# Mutating a nanobody against an ANTAR domain-containing protein

The target was an ANTAR domain-containing protein from Streptomycetaceae.

Target sequence: MDIPRRLIELQRAVEAADNRYRSNAGENATVALAVWSDATAALVQGITDCAEEQGVPRREVERALEQAMRPPLPLD

Starting nanobody, numbered sequentially along the chain: QVQLQESGGGLVQAGSSLRLACAATGSSLSSYVVGWYRQAPGKQRGMVAIILPDGGTNYADSVKGRFTISRDNAKNTVYLQMNSLKPEDTATYYCHAVRRREDSPIGGADSYWGQGTQVTVSS

Co-folded model of the target and the binder:
């Protein structure tokens, strides 16, 4: 299935905020966690909306998003 | 599945204290990042305080030193103690719980919001 570009962008925002949280301490980690929490809420809602619109389980949308996020496998 | 219910809001005078509670059913909050957020009319919802599963906490600058978030796992409840309340603290306060799903490599998070409780601080 085709995944809306918005879901890909939200997943990237979640990943970026998660990396920032793990790489920081104090108030920078707090900002990253707030961003992560907000981005995650938007992503969960977007996945739910997409699944409803396409008449498929949420896990099918999640799997398709995972596939859309993966780069081609490297040879090494 | 988690259901969240906020309580403890009300109308108080400036300088007063209130204690908000966010009680959960369906699943334990112990593995969740739990936060209190607030939204005043015409404004975007903003983070007030968060508590991590390991007990770490963090606060918005506007509430540091006045608000304390805490967790009681035996009651499956997260609290926000709000002291020295100001009219600027007037808002609907929401509880939010989020965690990454353990087996979900992409897009897999459990995220739940409560219905909100109103806090009004008069001068």
């Amino acid at each position: 299935m085709d995944i809306p570009r918005r879901l890909i962008e939200l997943q990237r925002a979640v990943e970026a905020a998660d990396n920032r949280y793990r790489s920081n301490a104090g108030e920078n980690a707090t900002v990253a966690l707030a961003v992560w929490s907000d981005a995650t809420a938007a992503l969960v809602q977007g996945i739910t909306d997409c699944a409803e619109e396409q008449g498929v389980p949420r896990r099918e949308v999640e799997r398709a998003l995972e596939q859309a996020m993966r780069p081609p496998l490297p040879l090494d | 599945q988690v259901q969240l219910q906020e309580s403890g809001g009300g109308l108080v005078q400036a300088g007063s204290s209130l204690r908000l509670a966010c009680a959960a059913t369906g699943s334990s909050l112990s593995s969740y990042v739990v936060g209190w957020y607030r939204q005043a009319p015409g404004k975007q919802r903003g983070m007030v305080a968060i508590i991590l599963p390991d007990g770490g906490t963090n606060y918005a600058d506007s509430v540091k030193g006045r608000f304390t978030i805490s967790r009681d796992n035996a009651k499956n409840t997260v609290y926000l103690q709000m002291n020295s309340l100001k009219p600027e603290d007037t808002a609907t306060y929401y509880c939010h719980a989020v965690r990454r799903r353990e087996d979900s490599p992409i897009g897999g998070a459990d995220s739940y919001w409560g219905q909100g409780t109103q806090v009004t601080v008069s001068s």

All structures and outcomes here were computed rather than measured, and real binding may differ.

## Round 1: P105→V/I106→Y

The starting nanobody, the first template, could not be placed reliably on the target, so P105 and I106 in its CDR3 had no identifiable partners. For P105→V/I106→Y, the predicted outcome was essentially no change in affinity. Removing the proline ring and adding an aromatic side chain left the placement uncertain, and the template stayed.

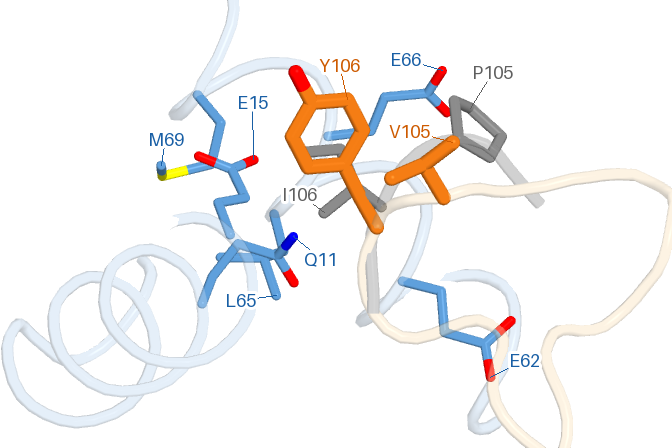
P105→V/I106→Y with target Q11, E15 and E66, showing old side chains in gray, new ones in orange and target residues in blue. Only one of the repeated predictions is pictured each time, with dashes for its possible hydrogen bonds; the text counts only contacts that most of the models share.

## Round 2: S104→N/S111→G

Next came two CDR3 serines, also without known partners. Exchanging them for asparagine and glycine made little difference to predicted binding. Neither the amide nor the added flexibility produced a defined complex, and both were dropped.

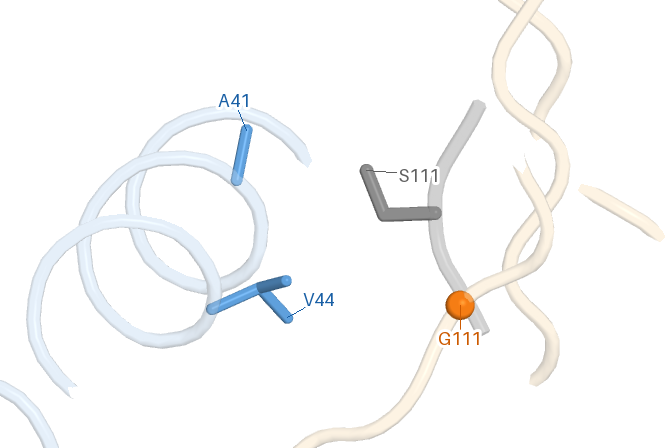
S111→G with target A41 and V44.

## Round 3: N58→D

The nanobody's N58, in CDR2, likewise had no assignable contacts. Introducing N58→D was expected to lower binding. Aspartate added a negative charge with almost the same shape, but the complex remained ill-defined and offered no structural explanation. The asparagine stayed.

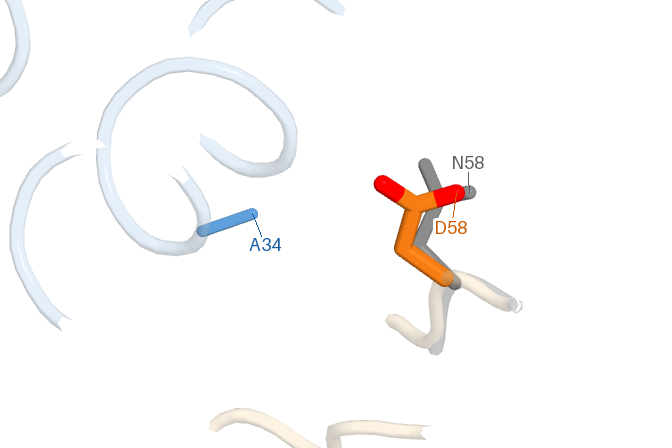
N58→D near target A34, with the old binder laid onto the new pose.

## Round 4: R100→Y/A109→L

These mutations replaced a charged residue and a small one in CDR3, neither with established contacts. The predicted outcome was a loss of affinity. With the nanobody still unplaced, the loss could not be traced to either mutation, and the pair was discarded.

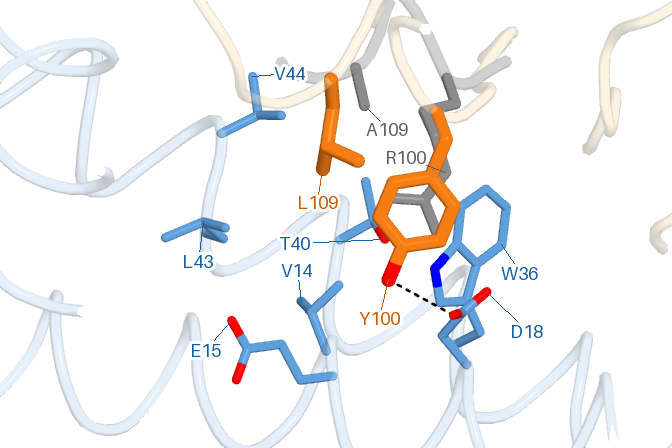
R100→Y/A109→L with target residues including D18, W36 and T40.

## Round 5: L52→V/I106→G

This pair shortened L52 in CDR2 and removed the side chain of I106 in CDR3, again with no earlier contacts to go on. It helped predicted binding and became the template.

The nanobody now had a defined position on the target's helices. Its V52 lay against target T30 and L33, while G106 grazed target Q11 and E15. Removing bulk may have let the loops settle against the surface, although the two contributions could not be separated.

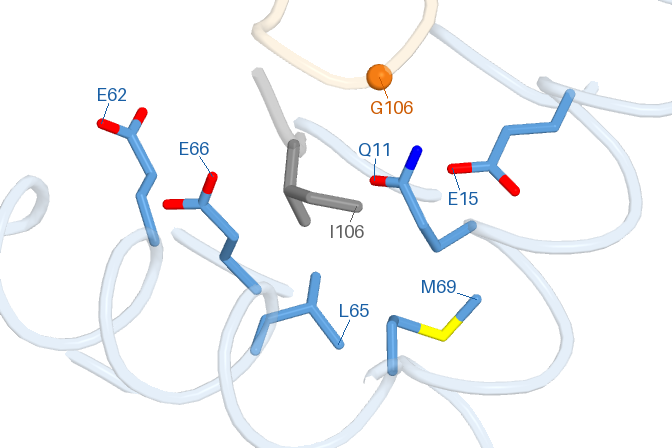
I106→G with target Q11, E15 and E66.

## Round 6: G56→L

In the new template, CDR2 residue G56 just brushed target T30. Introducing leucine was predicted to weaken binding. The complex lost its defined arrangement, perhaps because the loop had no room for a side chain or needed glycine's backbone freedom. Glycine was retained.

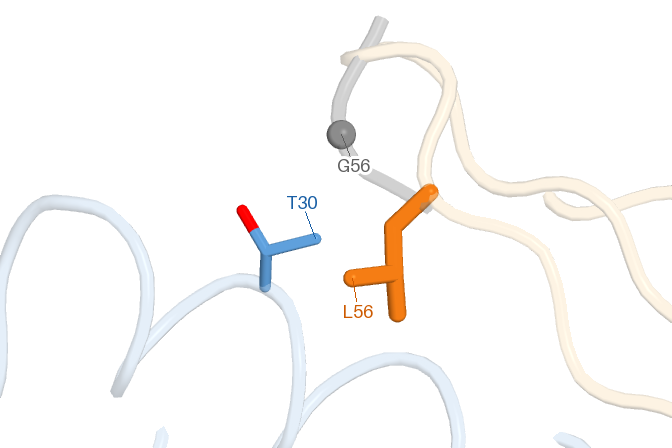
G56→L with target T30.

## Round 7: T57→Y/G106→L

The nanobody's T57 made only glancing contact with target T30, as did G106 with target Q11 and E15. For T57→Y/G106→L, the computed outcome was lower affinity.

Y57 came no closer to a real partnership with T30. L106 rested against target E66 instead, and the nanobody's framework Y37 lost its hydrogen bond to target D38. Bulk at 106 may have displaced CDR3, but the tyrosine could also have contributed. Neither was kept.

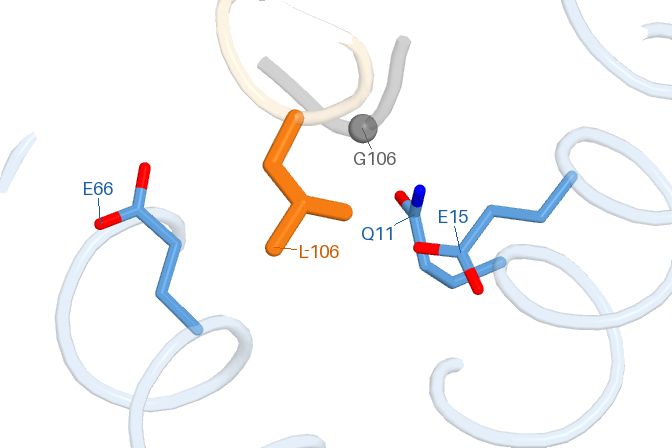
G106→L with target Q11, E15 and E66.

## Round 8: G56→A

This mutation added just a methyl group to the CDR2 glycine that skimmed target T30. It hurt predicted binding and was set aside. As with leucine, the nanobody could no longer be placed reliably. That so small an addition mattered suggested a need for glycine itself, possibly for a backbone conformation other residues adopt poorly.

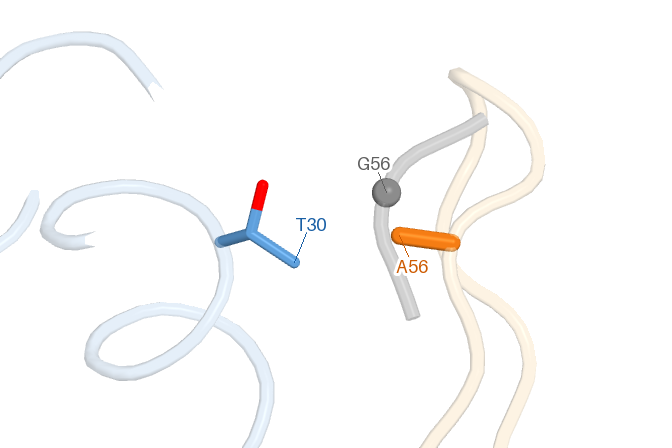
G56→A with target T30.

## Round 9: V98→P

V98, near the base of CDR3, sat against target W36, S37 and T40. Introducing proline was expected to reduce binding sharply. No dependable complex remained, and valine stayed. Proline lacks a backbone NH and fits poorly in β-strands, so it probably distorted the loop's foundation as well as disturbing the valine's packing.

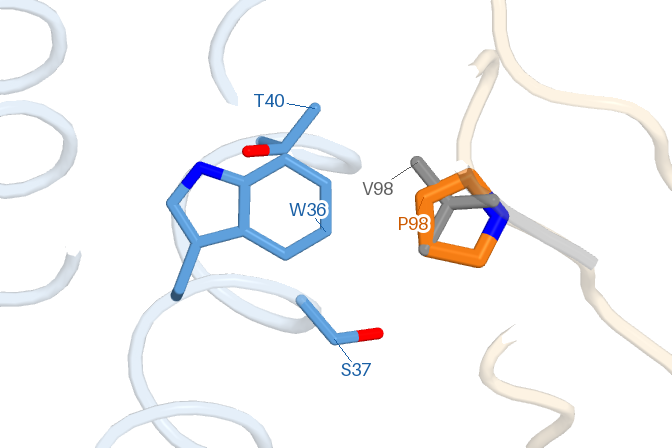
V98→P with target W36, S37 and T40, the variant laid onto the earlier design's pose.

## Round 10: R100→L

CDR3 residue R100 formed a salt bridge with target D18 and leaned on L33 and W36, but also lay near the target's positively charged R22. For R100→L, the predicted outcome was about the same affinity, so the template stood.

Leucine nestled against target Y21 and W36. Elsewhere, nanobody R45 gained a hydrogen bond to target Q45, while Y37 lost its bond to target D38. Aromatic packing and relief of the repulsion may have offset the missing salt bridge.

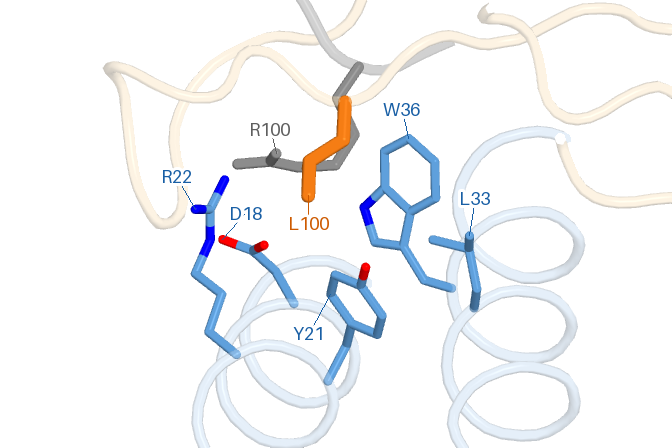
R100→L with target D18, Y21, R22, L33 and W36.

## Round 11: N58→V

With the nanobody docked, its N58 rested on target A34. Replacing it with valine helped predicted binding, and the mutation joined the template.

V58 kept A34 and also reached target V31. A compact hydrocarbon plausibly suited this nonpolar patch better than an amide, consistent with the earlier setback from aspartate. The gain came despite loss of the hydrogen bond between nanobody Y37 and target D38.

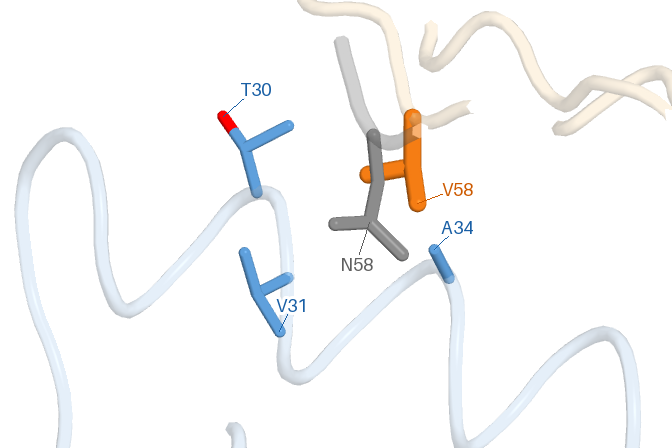
N58→V with target T30, V31 and A34.

## Round 12: V58→L

The nanobody's V58 spanned target V31 and A34. Introducing the longer leucine was predicted to lower binding, and valine was kept.

L58 held A34 but lost V31. Nanobody Y37 traded packing against target D38 for a hydrogen bond, V52 picked up target A34, and V98 lost target T40. Hydrophobicity alone was apparently insufficient, and valine's branching close to the backbone probably fitted better.

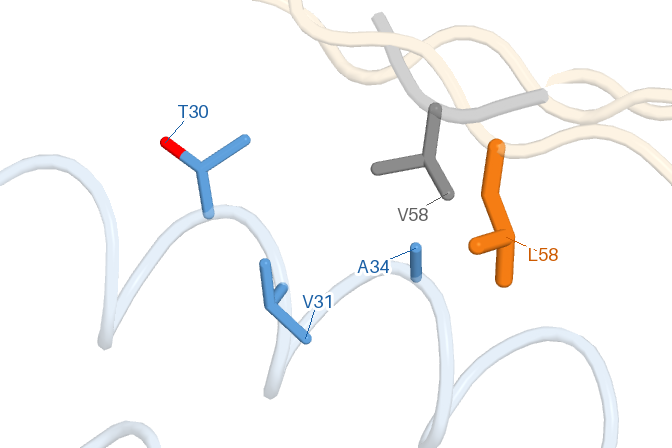
V58→L with target T30, V31 and A34.

## Round 13: V52→W

V52 in CDR2 lay against target T30 and L33. For V52→W, the predicted outcome was a large loss of affinity. The complex became ill-defined, most likely because the indole could not fit so close to the helix. The smaller residue stayed.

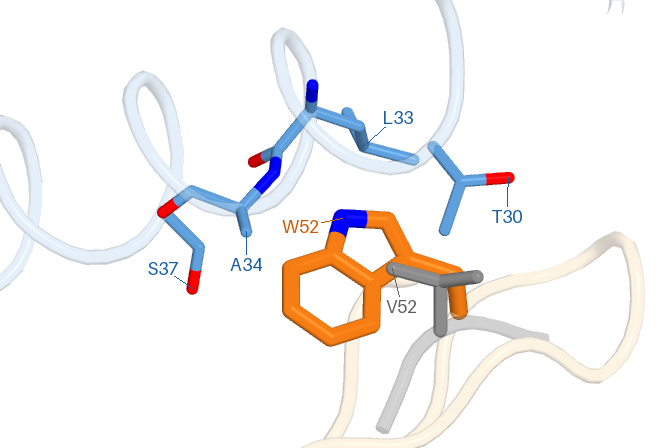
V52→W with target T30, L33, A34 and S37.

## Round 14: S111→D

S111, late in CDR3, made only marginal contact with target V44. Changing it to aspartate improved modelled binding and gave a new template.

D111 pressed more fully against V44, and nanobody Y37 regained its hydrogen bond to target D38, although V98 lost target T40. Valine offers nothing to a carboxylate's charge, so these contacts explained the gain only partly. The larger side chain may have adjusted how the loop sat.

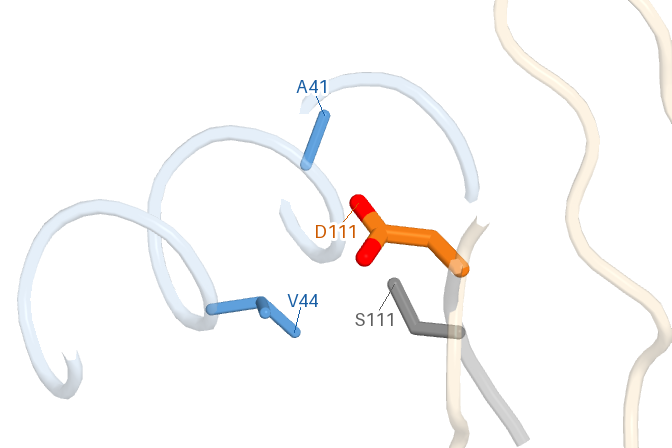
S111→D with target A41 and V44.

## Round 15: G107→R

G107 in CDR3 lightly touched target Q11. Introducing arginine was expected to leave binding essentially intact. The new side chain found no consistent partner and probably faced solvent, so the template was unchanged.

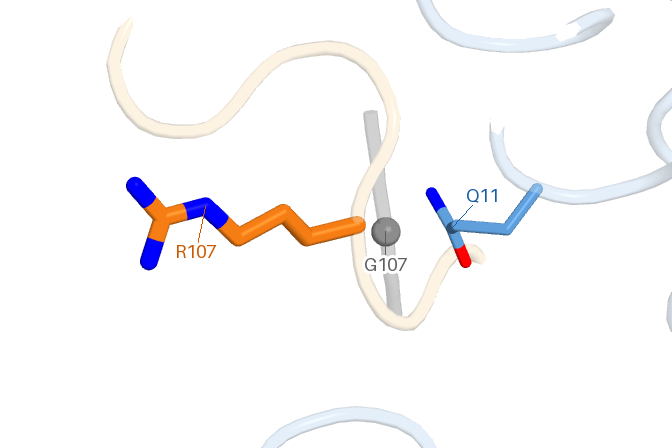
G107→R with target Q11.

## Round 16: T57→N/R100→K

Nanobody T57 grazed target T30. R100 bridged to target D18 and lay against Y21 and W36, with R22 still nearby. For T57→N/R100→K, the predicted outcome was a loss of affinity, and neither was adopted.

N57 still only skimmed T30. K100 kept the salt bridge and packed against D18 and W36, but lost Y21. Since leucine had reached both aromatics and been tolerated, that packing may have mattered more than charge. The mutation at 57 could equally have been responsible.

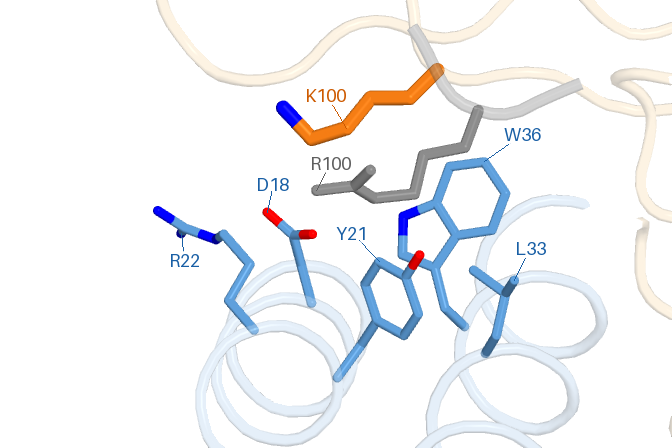
R100→K with target D18, Y21, R22, L33 and W36.

## The best design

The best design was the template from round 14, carrying L52→V/N58→V/I106→G/S111→D. Its predicted binding was far better than that of the starting nanobody, and its interface was modelled with confidence.

Final sequence: QVQLQESGGGLVQAGSSLRLACAATGSSLSSYVVGWYRQAPGKQRGMVAIIVPDGGTVYADSVKGRFTISRDNAKNTVYLQMNSLKPEDTATYYCHAVRRREDSPGGGADDYWGQGTQVTVSS

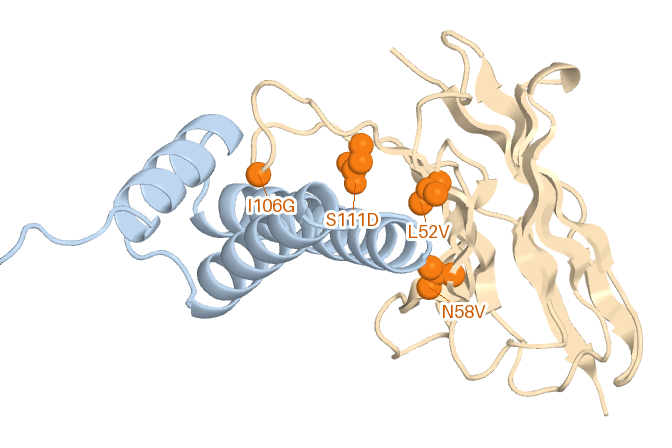
The whole final complex, with the target in pale blue, the binder in pale orange and the side chains that differ from the start as orange spheres.

## What the predictions favored

The predictions favored compact nonpolar side chains along the target helix running from T30 to V44. Nanobody V52 covered T30 and L33, V58 covered V31 and A34, and V98 met W36 and S37. The nanobody's unmutated V33, I50 and H96 extended this surface against target L33 and S37, A34, and A41, respectively, while A109 adjoined W36. Aspartate was preferred to serine at nanobody position 111, beside target V44.

Position 100 appeared to need a side chain that reached target Y21 and W36, with arginine and leucine serving about equally despite the loss of the D18 salt bridge. Further along CDR3, P105 lay against target R22, and the backbones of E102 and G106 hydrogen-bonded to target R22 and Q11. The bond from nanobody Y37 to target D38 was present in the best design but did not consistently track improvement.

The predictions argued against any replacement tried for G56, tryptophan at 52, leucine or aspartate at 58, and proline at 98. Glycine looked preferable at 106, though it was only tested alongside other mutations. Overall, they favored a close fit from small side chains over added bulk.